# An antibody Fv against a DUF3006 protein

The starting design is an antibody Fv that sits along a helix of its target, a DUF3006 domain-containing protein from Eubacteriales, and reaches across to the neighbouring strands. Every structure and every effect on binding described here is computed, not measured.

Target sequence: MIVVVDRFEGKFAVIEFPDRTTKDVPLDNLPSSLKPGDCLLFDDGKYSVAPEETEKRKAIIRDMMKSMWSDK

Starting design: VH: QVKLVQSGAEVKKPGASVKVSCKASGYTKDIEISAWVRQAPGQGLEWIGEILVDEGKTNYAQKFQGRATMTADTSTSTVYMELSSLRSEDTAVYYCARLFLGFPIEEVWGQGTTVTVSS VL: DIQMTQSPSSLSASVGDRVTITCQASQDIGLALNWYQQKPGKAPKLLIYYADILQSGVPSRFSGSGSGTDYTFTISSLQPEDIATYYCQQYDSSPHTFGGGTKVEIK

The predicted pose of the binder on its target:
Amino acid sequence: MIVVVDRFEGKFAVIEFPDRTTKDVPLDNLPSSLKPGDCLLFDDGKYSVAPEETEKRKAIIRDMMKSMWSDK
Amino acid sequence: QVKLVQSGAEVKKPGASVKVSCKASGYTKDIEISAWVRQAPGQGLEWIGEILVDEGKTNYAQKFQGRATMTADTSTSTVYMELSSLRSEDTAVYYCARLFLGFPIEEVWGQGTTVTVSS
Amino acid sequence: DIQMTQSPSSLSASVGDRVTITCQASQDIGLALNWYQQKPGKAPKLLIYYADILQSGVPSRFSGSGSGTDYTFTISSLQPEDIATYYCQQYDSSPHTFGGGTKVEIK
Repeated sequence: MIVVVDRFEGKFAVIEFPDRTTKDVPLDNLPSSLKPGDCLLFDDGKYSVAPEETEKRKAIIRDMMKSMWSDK
Repeated sequence: QVKLVQSGAEVKKPGASVKVSCKASGYTKDIEISAWVRQAPGQGLEWIGEILVDEGKTNYAQKFQGRATMTADTSTSTVYMELSSLRSEDTAVYYCARLFLGFPIEEVWGQGTTVTVSS
Repeated sequence: DIQMTQSPSSLSASVGDRVTITCQASQDIGLALNWYQQKPGKAPKLLIYYADILQSGVPSRFSGSGSGTDYTFTISSLQPEDIATYYCQQYDSSPHTFGGGTKVEIK
């Protein structure tokens, strides 16, 4: 299952699930060096980095916002 | 779950203006792009433009540049599209579509607003 | 403006048939392509974005593929509730143009 880092609050990251629910996950249970918008693989109760999914999500959002940055 | 409700049907004469509203309920904090699309009777879909809701930045199809004006009122979660100098070929159903750049990425459409332009 | 040439304009098929609809863009759109379903009297519904990603809640019989200028939308096994008009839309550049639509009917 792919999940997304929404934000950080103290010693926790707020993780968003595909059903749009969130869970506060202790940073000790997460990979290091996460940023908001990073994707994680959640499997068997464990979180690991998903760099291909992160780059794909960034590309999709960039393309959807592209026209807002272009001069006319 | 976000729902979009548009203002009611309008009947206008050529040369008038129309302003259609699109109110969202079930708010999210995601970055939002609201687009407007119209459909003339028996025809396909035509993109009019879009607004980046939080910043108010707009982008119009050249065909509508100078006639279409999109605005947003974030305090009421409402976006507006005003079309001026109406002609009979502007007769269409006008849809708002709201793109949420969250997780998952999601697009929600209003029910449509019928605008009829007749002499 | 990017022109989107959608084919066919209409088709008639039996329940259970594989249905294929194509869109050709006048220039490379880099996977920035949506597929919509519209039933009579209703707003369009996003089925697929970024050429091949299904919107949440969309049945797995719908799929998209393609790259560059050539994109394909497939219904693997047509169901009675799939009677609709289907549209592609590019969002690579403004204006975000739609294809002409494909009306799908049951034989």

Binder residues are marked HC (heavy chain) or LC (light chain), and unmarked residues are the target's. Numbering runs sequentially along each chain, not by an antibody scheme.

In CDR-H3, HC Leu99, Leu101 and Ile105 rest against the helix at Met64, while HC Phe103 and Pro104 meet the strands and the loop residue Pro18. CDR-H2 covers Met65 and Met68, and the light chain lines the helix from Lys56 to Ser67. HC Asp30 and HC Glu106 form salt bridges with Arg20.

## CDR-H3 and the light-chain loops

What effect do HC F100R and LC Y91D have on binding? It is predicted to suffer badly. HC Phe100 has no steady contact, but LC Tyr91 in CDR-L3 lies against Asp63 and Met64, and the mutant finds no reliable pose. An aspartate there would remove the ring and put negative charge beside Asp63, a plausible cause, though the arginine may contribute.

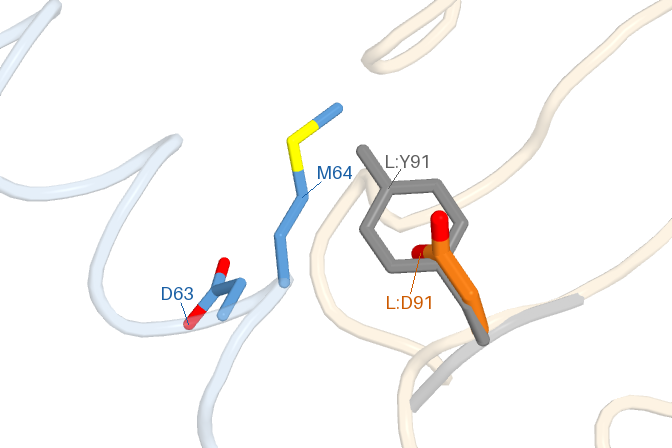
LC Y91D near Asp63 and Met64, with the mutant laid onto the earlier pose; in close-ups the old side chain is gray, the new one orange and target residues blue. These views use one predicted model apiece and draw its polar contacts as dashes; a bond that most other predictions lack is treated as absent in the text.

Which binds more strongly, the starting design or a mutant with HC K29S and LC S93R? The mutant is predicted to be stronger and becomes the current lead. HC position 29 in CDR-H1 makes no steady contact either way, and LC Arg93 only grazes Ser67, as the serine does. The contacts do not explain the gain.

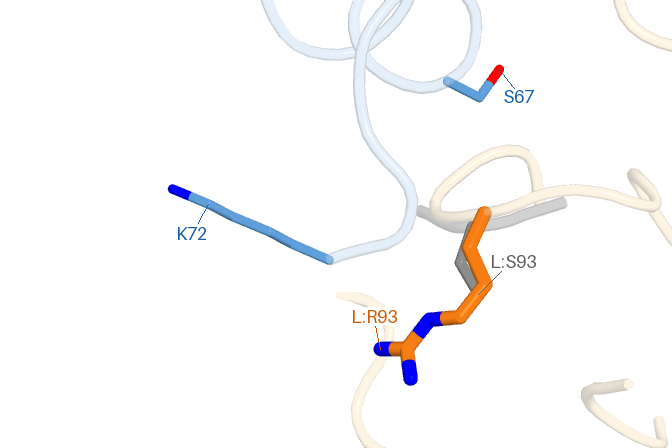
LC S93R with the target's Ser67 and Lys72.

If we make HC I31L and HC F103V, do we lose affinity? Yes, predicted affinity falls. HC Leu31 rests on Met65, which the isoleucine only brushes. But HC Phe103 spans Ile2, Val3, Val4, Glu16, Phe17 and Pro18, and valine keeps only Val4. Losing that broad coverage probably outweighs the added packing.

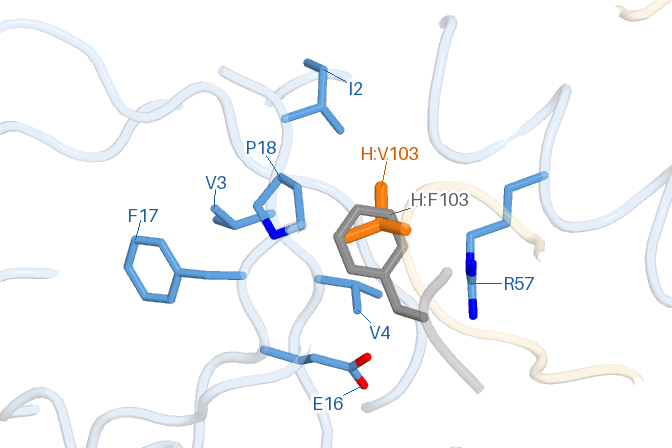
HC F103V with target residues including Ile2, Val4, Phe17 and Pro18.

How do HC P104I and LC I53H change binding strength? It decreases sharply in the prediction, and no pose is dependable. In the current lead, HC Pro104 lies against Pro18 and Arg20, and LC Ile53 in CDR-L2 against Ile60. Proline restricts the backbone, so replacing it may loosen CDR-H3, but the more polar histidine could also be responsible.

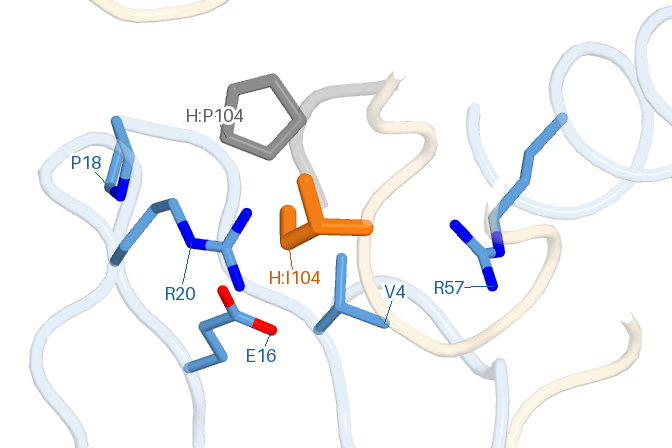
HC P104I with target residues including Glu16, Pro18 and Arg20.

What do LC S56L and LC Y91N do to binding? Predicted binding suffers greatly, again without a settled pose. LC Ser56 only skims Arg20, whereas LC Tyr91 covers Asp63 and Met64. Asparagine is neutral, so if position 91 is the cause, charge repulsion cannot be the whole story. The missing ring may matter too.

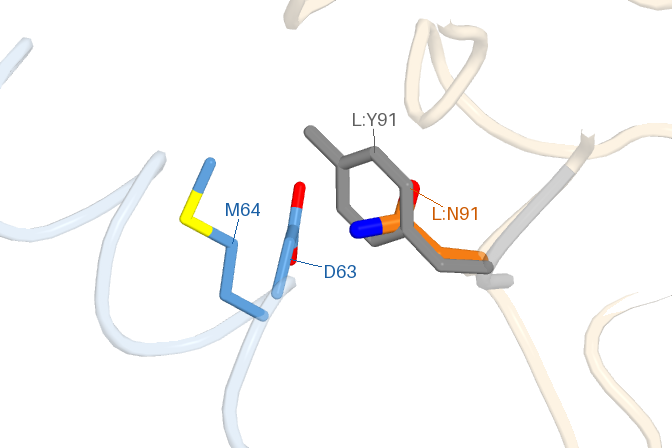
LC Y91N with the target's Asp63 and Met64.

How does a mutant with HC F103Y and LC Y91F rank against the current lead? The lead is predicted to bind far more strongly, and the mutant cannot be placed with confidence. One ring gains a hydroxyl at the strands, and the other loses one beside Asp63 and Met64. The first might crowd a snug site, or the second might remove a useful polar group. Keeping both residues aromatic is evidently not enough.

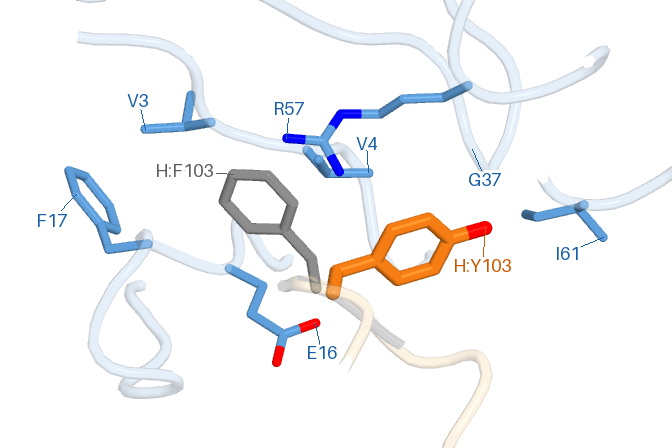
HC F103Y with target residues including Val4, Phe17, Arg57 and Ile61.

## CDR-H2, the helix and the charges around it

Do HC L52I and LC D92Y cost us affinity? Yes, it is predicted to fall. HC Leu52 touches Met65 and Trp69, while isoleucine, which branches closer to the backbone, meets Met68 instead. LC Asp92 gives up its salt bridge with Lys66 for simple packing by tyrosine. A new bridge from LC Asp52 to Lys56 apparently does not compensate.

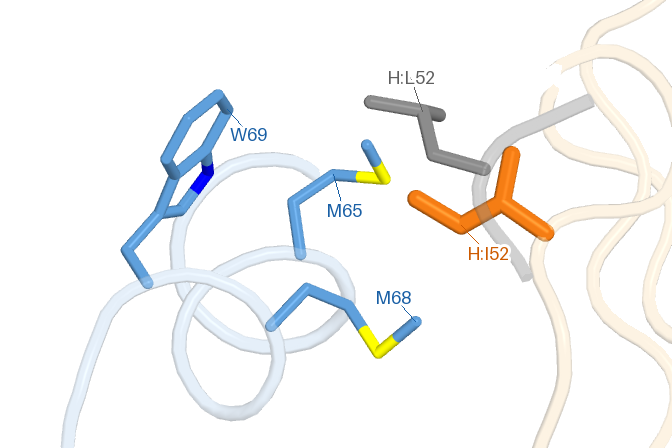
HC L52I with the target's Met65, Met68 and Trp69.

What is the impact of HC D30G and HC E50Q? Predicted binding strength increases, and this mutant becomes the current lead. In the preceding lead, HC Asp30 sits near the like-charged Glu16, whereas glycine makes no steady contact. HC Gln50 lies against Met68 just as glutamate does, but without a charge. Relieving repulsion and neutralising a group beside methionine could both help.

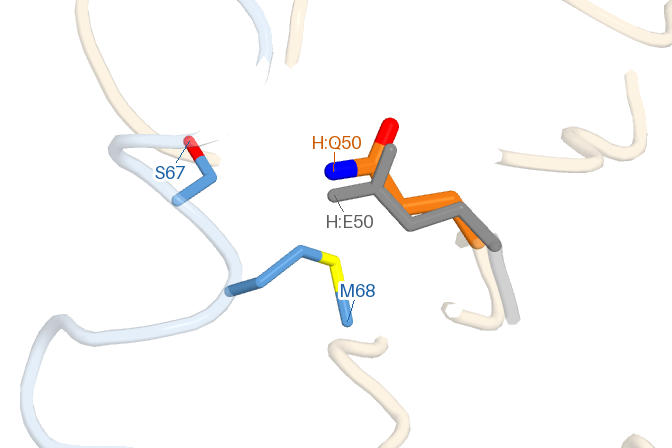
HC E50Q with the target's Ser67 and Met68.

What happens to binding with HC Q50E and HC E106R? It is predicted to suffer severely, with no trustworthy pose. The first replacement returns a charge beside Met68, and the second turns a salt-bridge partner of Arg20 into a like charge. Earlier leads dock with HC Glu50, so the charge reversal is the likelier culprit.

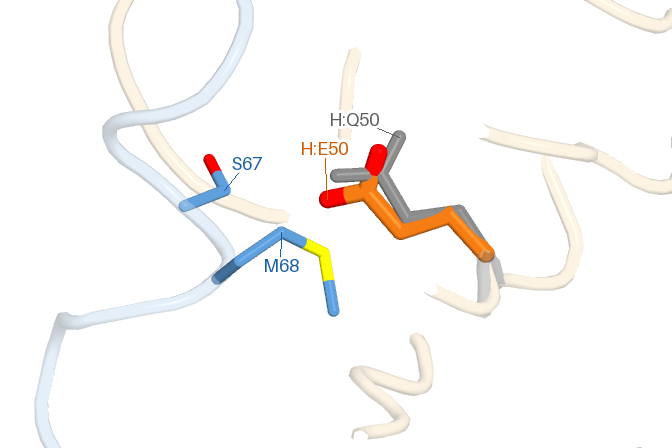
HC Q50E near Ser67 and Met68, with the mutant laid onto the earlier pose.

Which is stronger, the current lead or a mutant with HC F100N and LC I53T? The mutant appears stronger in the prediction and takes over as lead. HC Asn100 lightly touches Arg20, where phenylalanine has no steady contact. LC Thr53 trades packing on Ile60 for a hydrogen bond to Lys56, which also pairs with LC Asp52. HC Ile105 now reaches Ile60 and the HC Pro104 backbone bonds to Arg20, although HC Leu52 leaves Trp69. The added polar contacts may explain the gain.

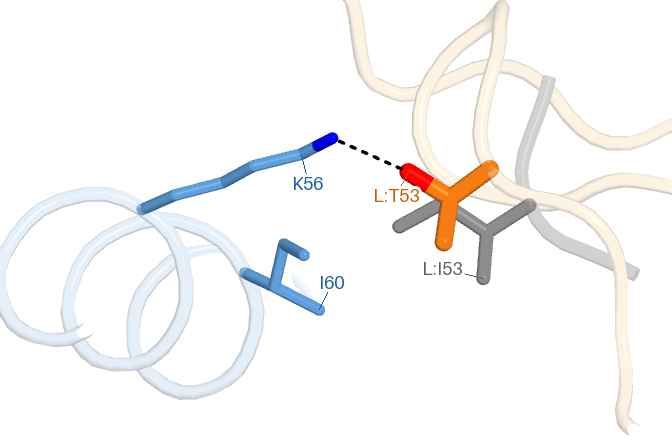
LC I53T with the target's Lys56 and Ile60.

Do we lose affinity with HC V53L and LC A51T? No, predicted affinity is about the same, and the current lead stays. Although these positions belong to CDR-H2 and CDR-L2, neither makes steady contact before or after, which probably explains the tolerance.

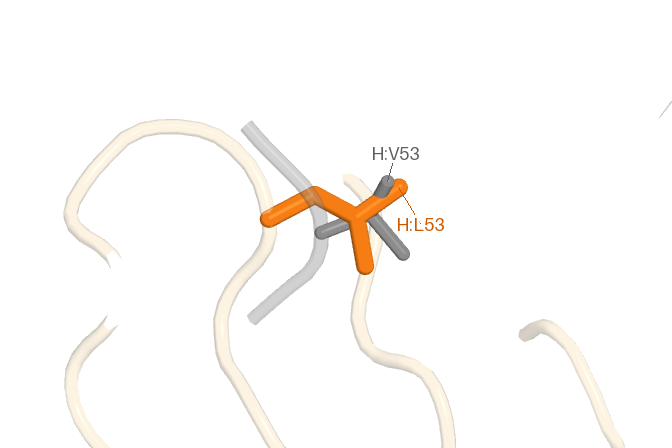
HC V53L, with no target residue close enough to be drawn.

## CDR-H3 and the CDR1 loops

How do HC N100F and HC I105T affect binding strength? The computed decrease is large. HC position 100 loses its light touch on Arg20. HC Ile105 covers Ile60 and Met64, but the smaller, polar threonine merely brushes Ile61. The pose shifts, rearranging the contacts around Met68. Since earlier leads tolerate HC Phe100, the lost hydrophobic packing at 105 is the stronger suspect.

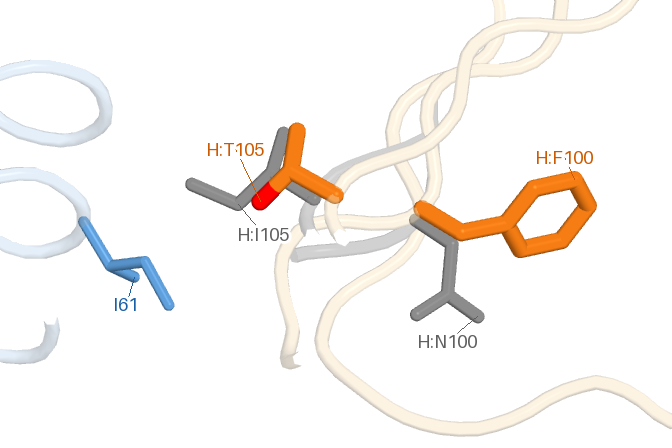
HC I105T and HC N100F with the target's Ile61, the old binder laid onto the new pose.

What effect do HC S34A and LC A32N have? Predicted binding is essentially unaltered, so neither is kept. HC position 34 has no steady contact in either form. LC Asn32 in CDR-L1 reaches Asp63, which alanine does not, but LC Tyr91 loses that contact. The hydrogen bonds from HC Lys57 to the Met68 backbone and from the HC Pro104 backbone to Arg20 also disappear, so gains and losses may cancel.

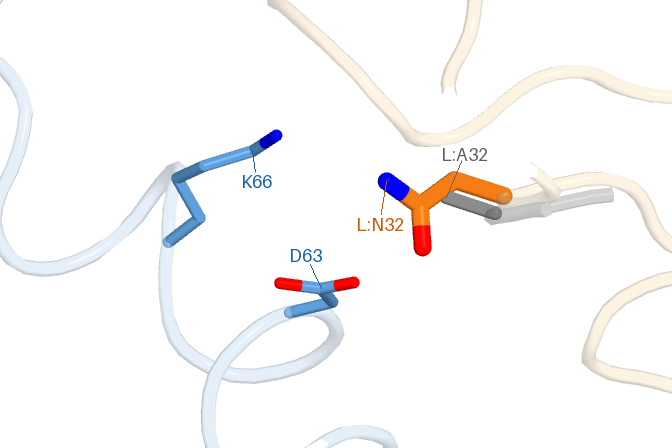
LC A32N with the target's Asp63 and Lys66.

Where does a mutant with HC L99S and HC G102W rank? The current lead is predicted to be much stronger, and the mutant has no convincing pose. HC Leu99 rests on Met64, and HC Gly102 bonds to Arg57 through its backbone. Serine offers little hydrophobic surface, and tryptophan adds great bulk at a close approach. Either could disrupt the fit.

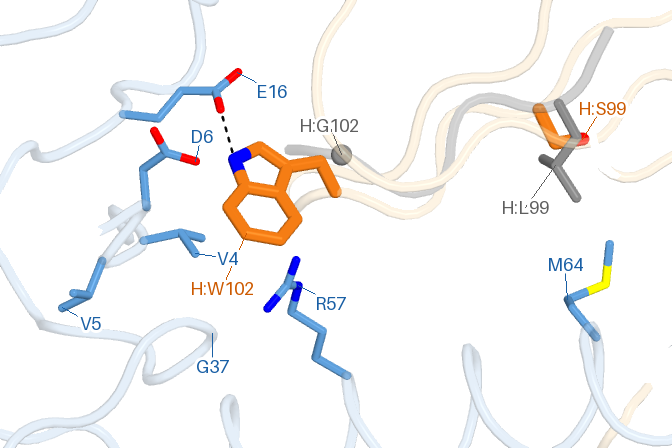
HC G102W and HC L99S with target residues including Asp6, Arg57 and Met64.

If we make HC G102Y and LC S94N, does affinity drop? Yes, steeply in the prediction. HC Tyr102 lies against Asp6, and the backbone bonds from HC positions 101 and 102 to Arg57 are gone. LC position 94 loses its slight contact with Ser67, and new CDR-L3 contacts with Lys72 bring no rescue. Together with the tryptophan result, this suggests that HC position 102 has no room for a ring.

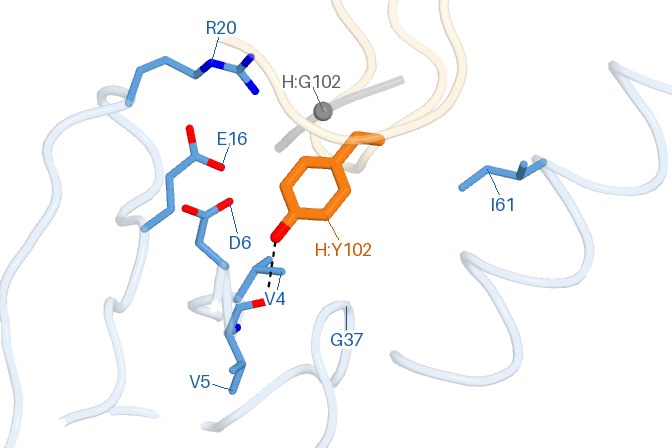
HC G102Y with target residues including Val4, Asp6 and Glu16.

What is the impact of HC G30D and LC A32N on binding strength? It is predicted to increase, and the mutant becomes the current lead. Neither old residue makes steady contact. The restored HC Asp30 forms a salt bridge with Arg20, and LC Asn32 both packs against Asp63 and hydrogen-bonds to it. HC Gln50 gains bonds to Ser67 and HC Ile33 moves from Met65 to Met68, while a few other contacts lapse.

Context seems to matter here. HC Asp30 sits near Glu16 in an earlier lead, and LC A32N gives no predicted gain when paired with HC S34A.

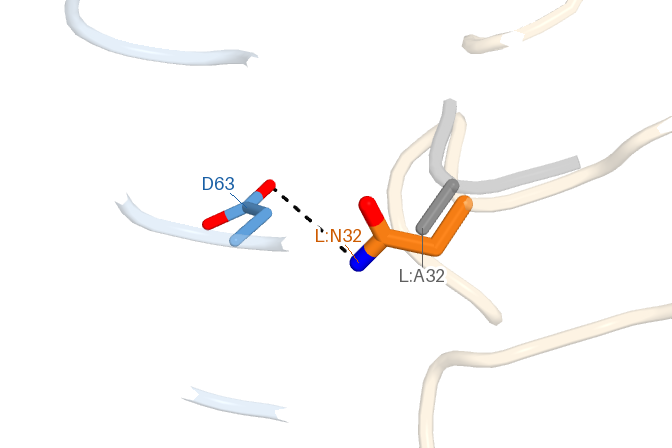
LC A32N with the target's Asp63.

What do HC I31G and HC P104I do to binding? Predicted binding suffers heavily. HC position 31 only grazes Met65 either way. HC Ile104 meets Glu16, giving up proline's packing on Pro18 and Arg20 and its backbone bond to Arg20. HC Gln50 also loses its bonds to Ser67. Both mutants carrying HC P104I fare badly, which points to the proline, though neither isolates it.

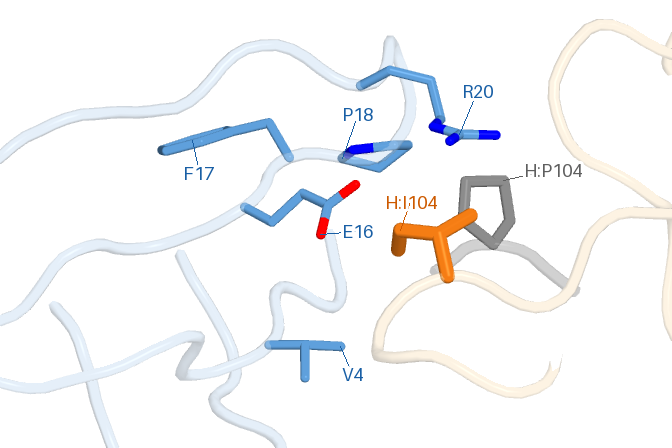
HC P104I with target residues including Glu16, Pro18 and Arg20.

## The interface as a whole

The best design is the lead produced by HC G30D and LC A32N. It is predicted to bind far better than the start, with a confidently modelled interface. Because HC Asp30 is restored, its net replacements are HC K29S, E50Q and F100N, and LC A32N, I53T and S93R.

Its sequence: VH: QVKLVQSGAEVKKPGASVKVSCKASGYTSDIEISAWVRQAPGQGLEWIGQILVDEGKTNYAQKFQGRATMTADTSTSTVYMELSSLRSEDTAVYYCARLNLGFPIEEVWGQGTTVTVSS VL: DIQMTQSPSSLSASVGDRVTITCQASQDIGLNLNWYQQKPGKAPKLLIYYADTLQSGVPSRFSGSGSGTDYTFTISSLQPEDIATYYCQQYDRSPHTFGGGTKVEIK

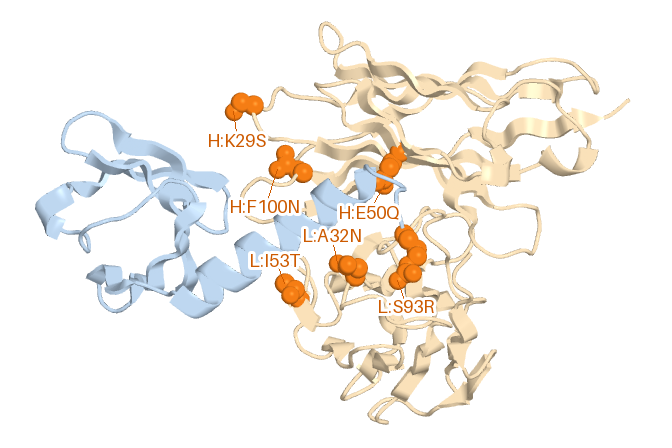
The whole final complex, with the target pale blue, the binder pale orange and side chains that differ from the start as orange spheres.

What does this target want from a binder? The predictions favor a CDR-H3 that joins helix to strands. HC Leu99, Leu101 and Ile105 supply hydrophobic side chains around Met64, and HC Phe103 spreads its ring over the strands. HC Gly102 lets the backbone approach Arg57, and HC Pro104 fits against Pro18 and Arg20. LC Tyr91 adds a ring at Met64, and HC Leu52 covers Met65 and Met68.

Around that core, the predictions favor matched polar partners: acidic HC Asp30 and Glu106 for Arg20, LC Asp52 and Thr53 for Lys56, LC Asn32 for Asp63, neutral HC Gln50 for Ser67, and LC Asp92 for Lys66 or Lys72.

They argue against bulk at HC 102, small polar residues at HC 99 or 105, a positive charge at HC 106, and replacing HC Phe103, HC Pro104 or LC Tyr91. Since every mutant carries two replacements, these preferences for single positions remain inferences.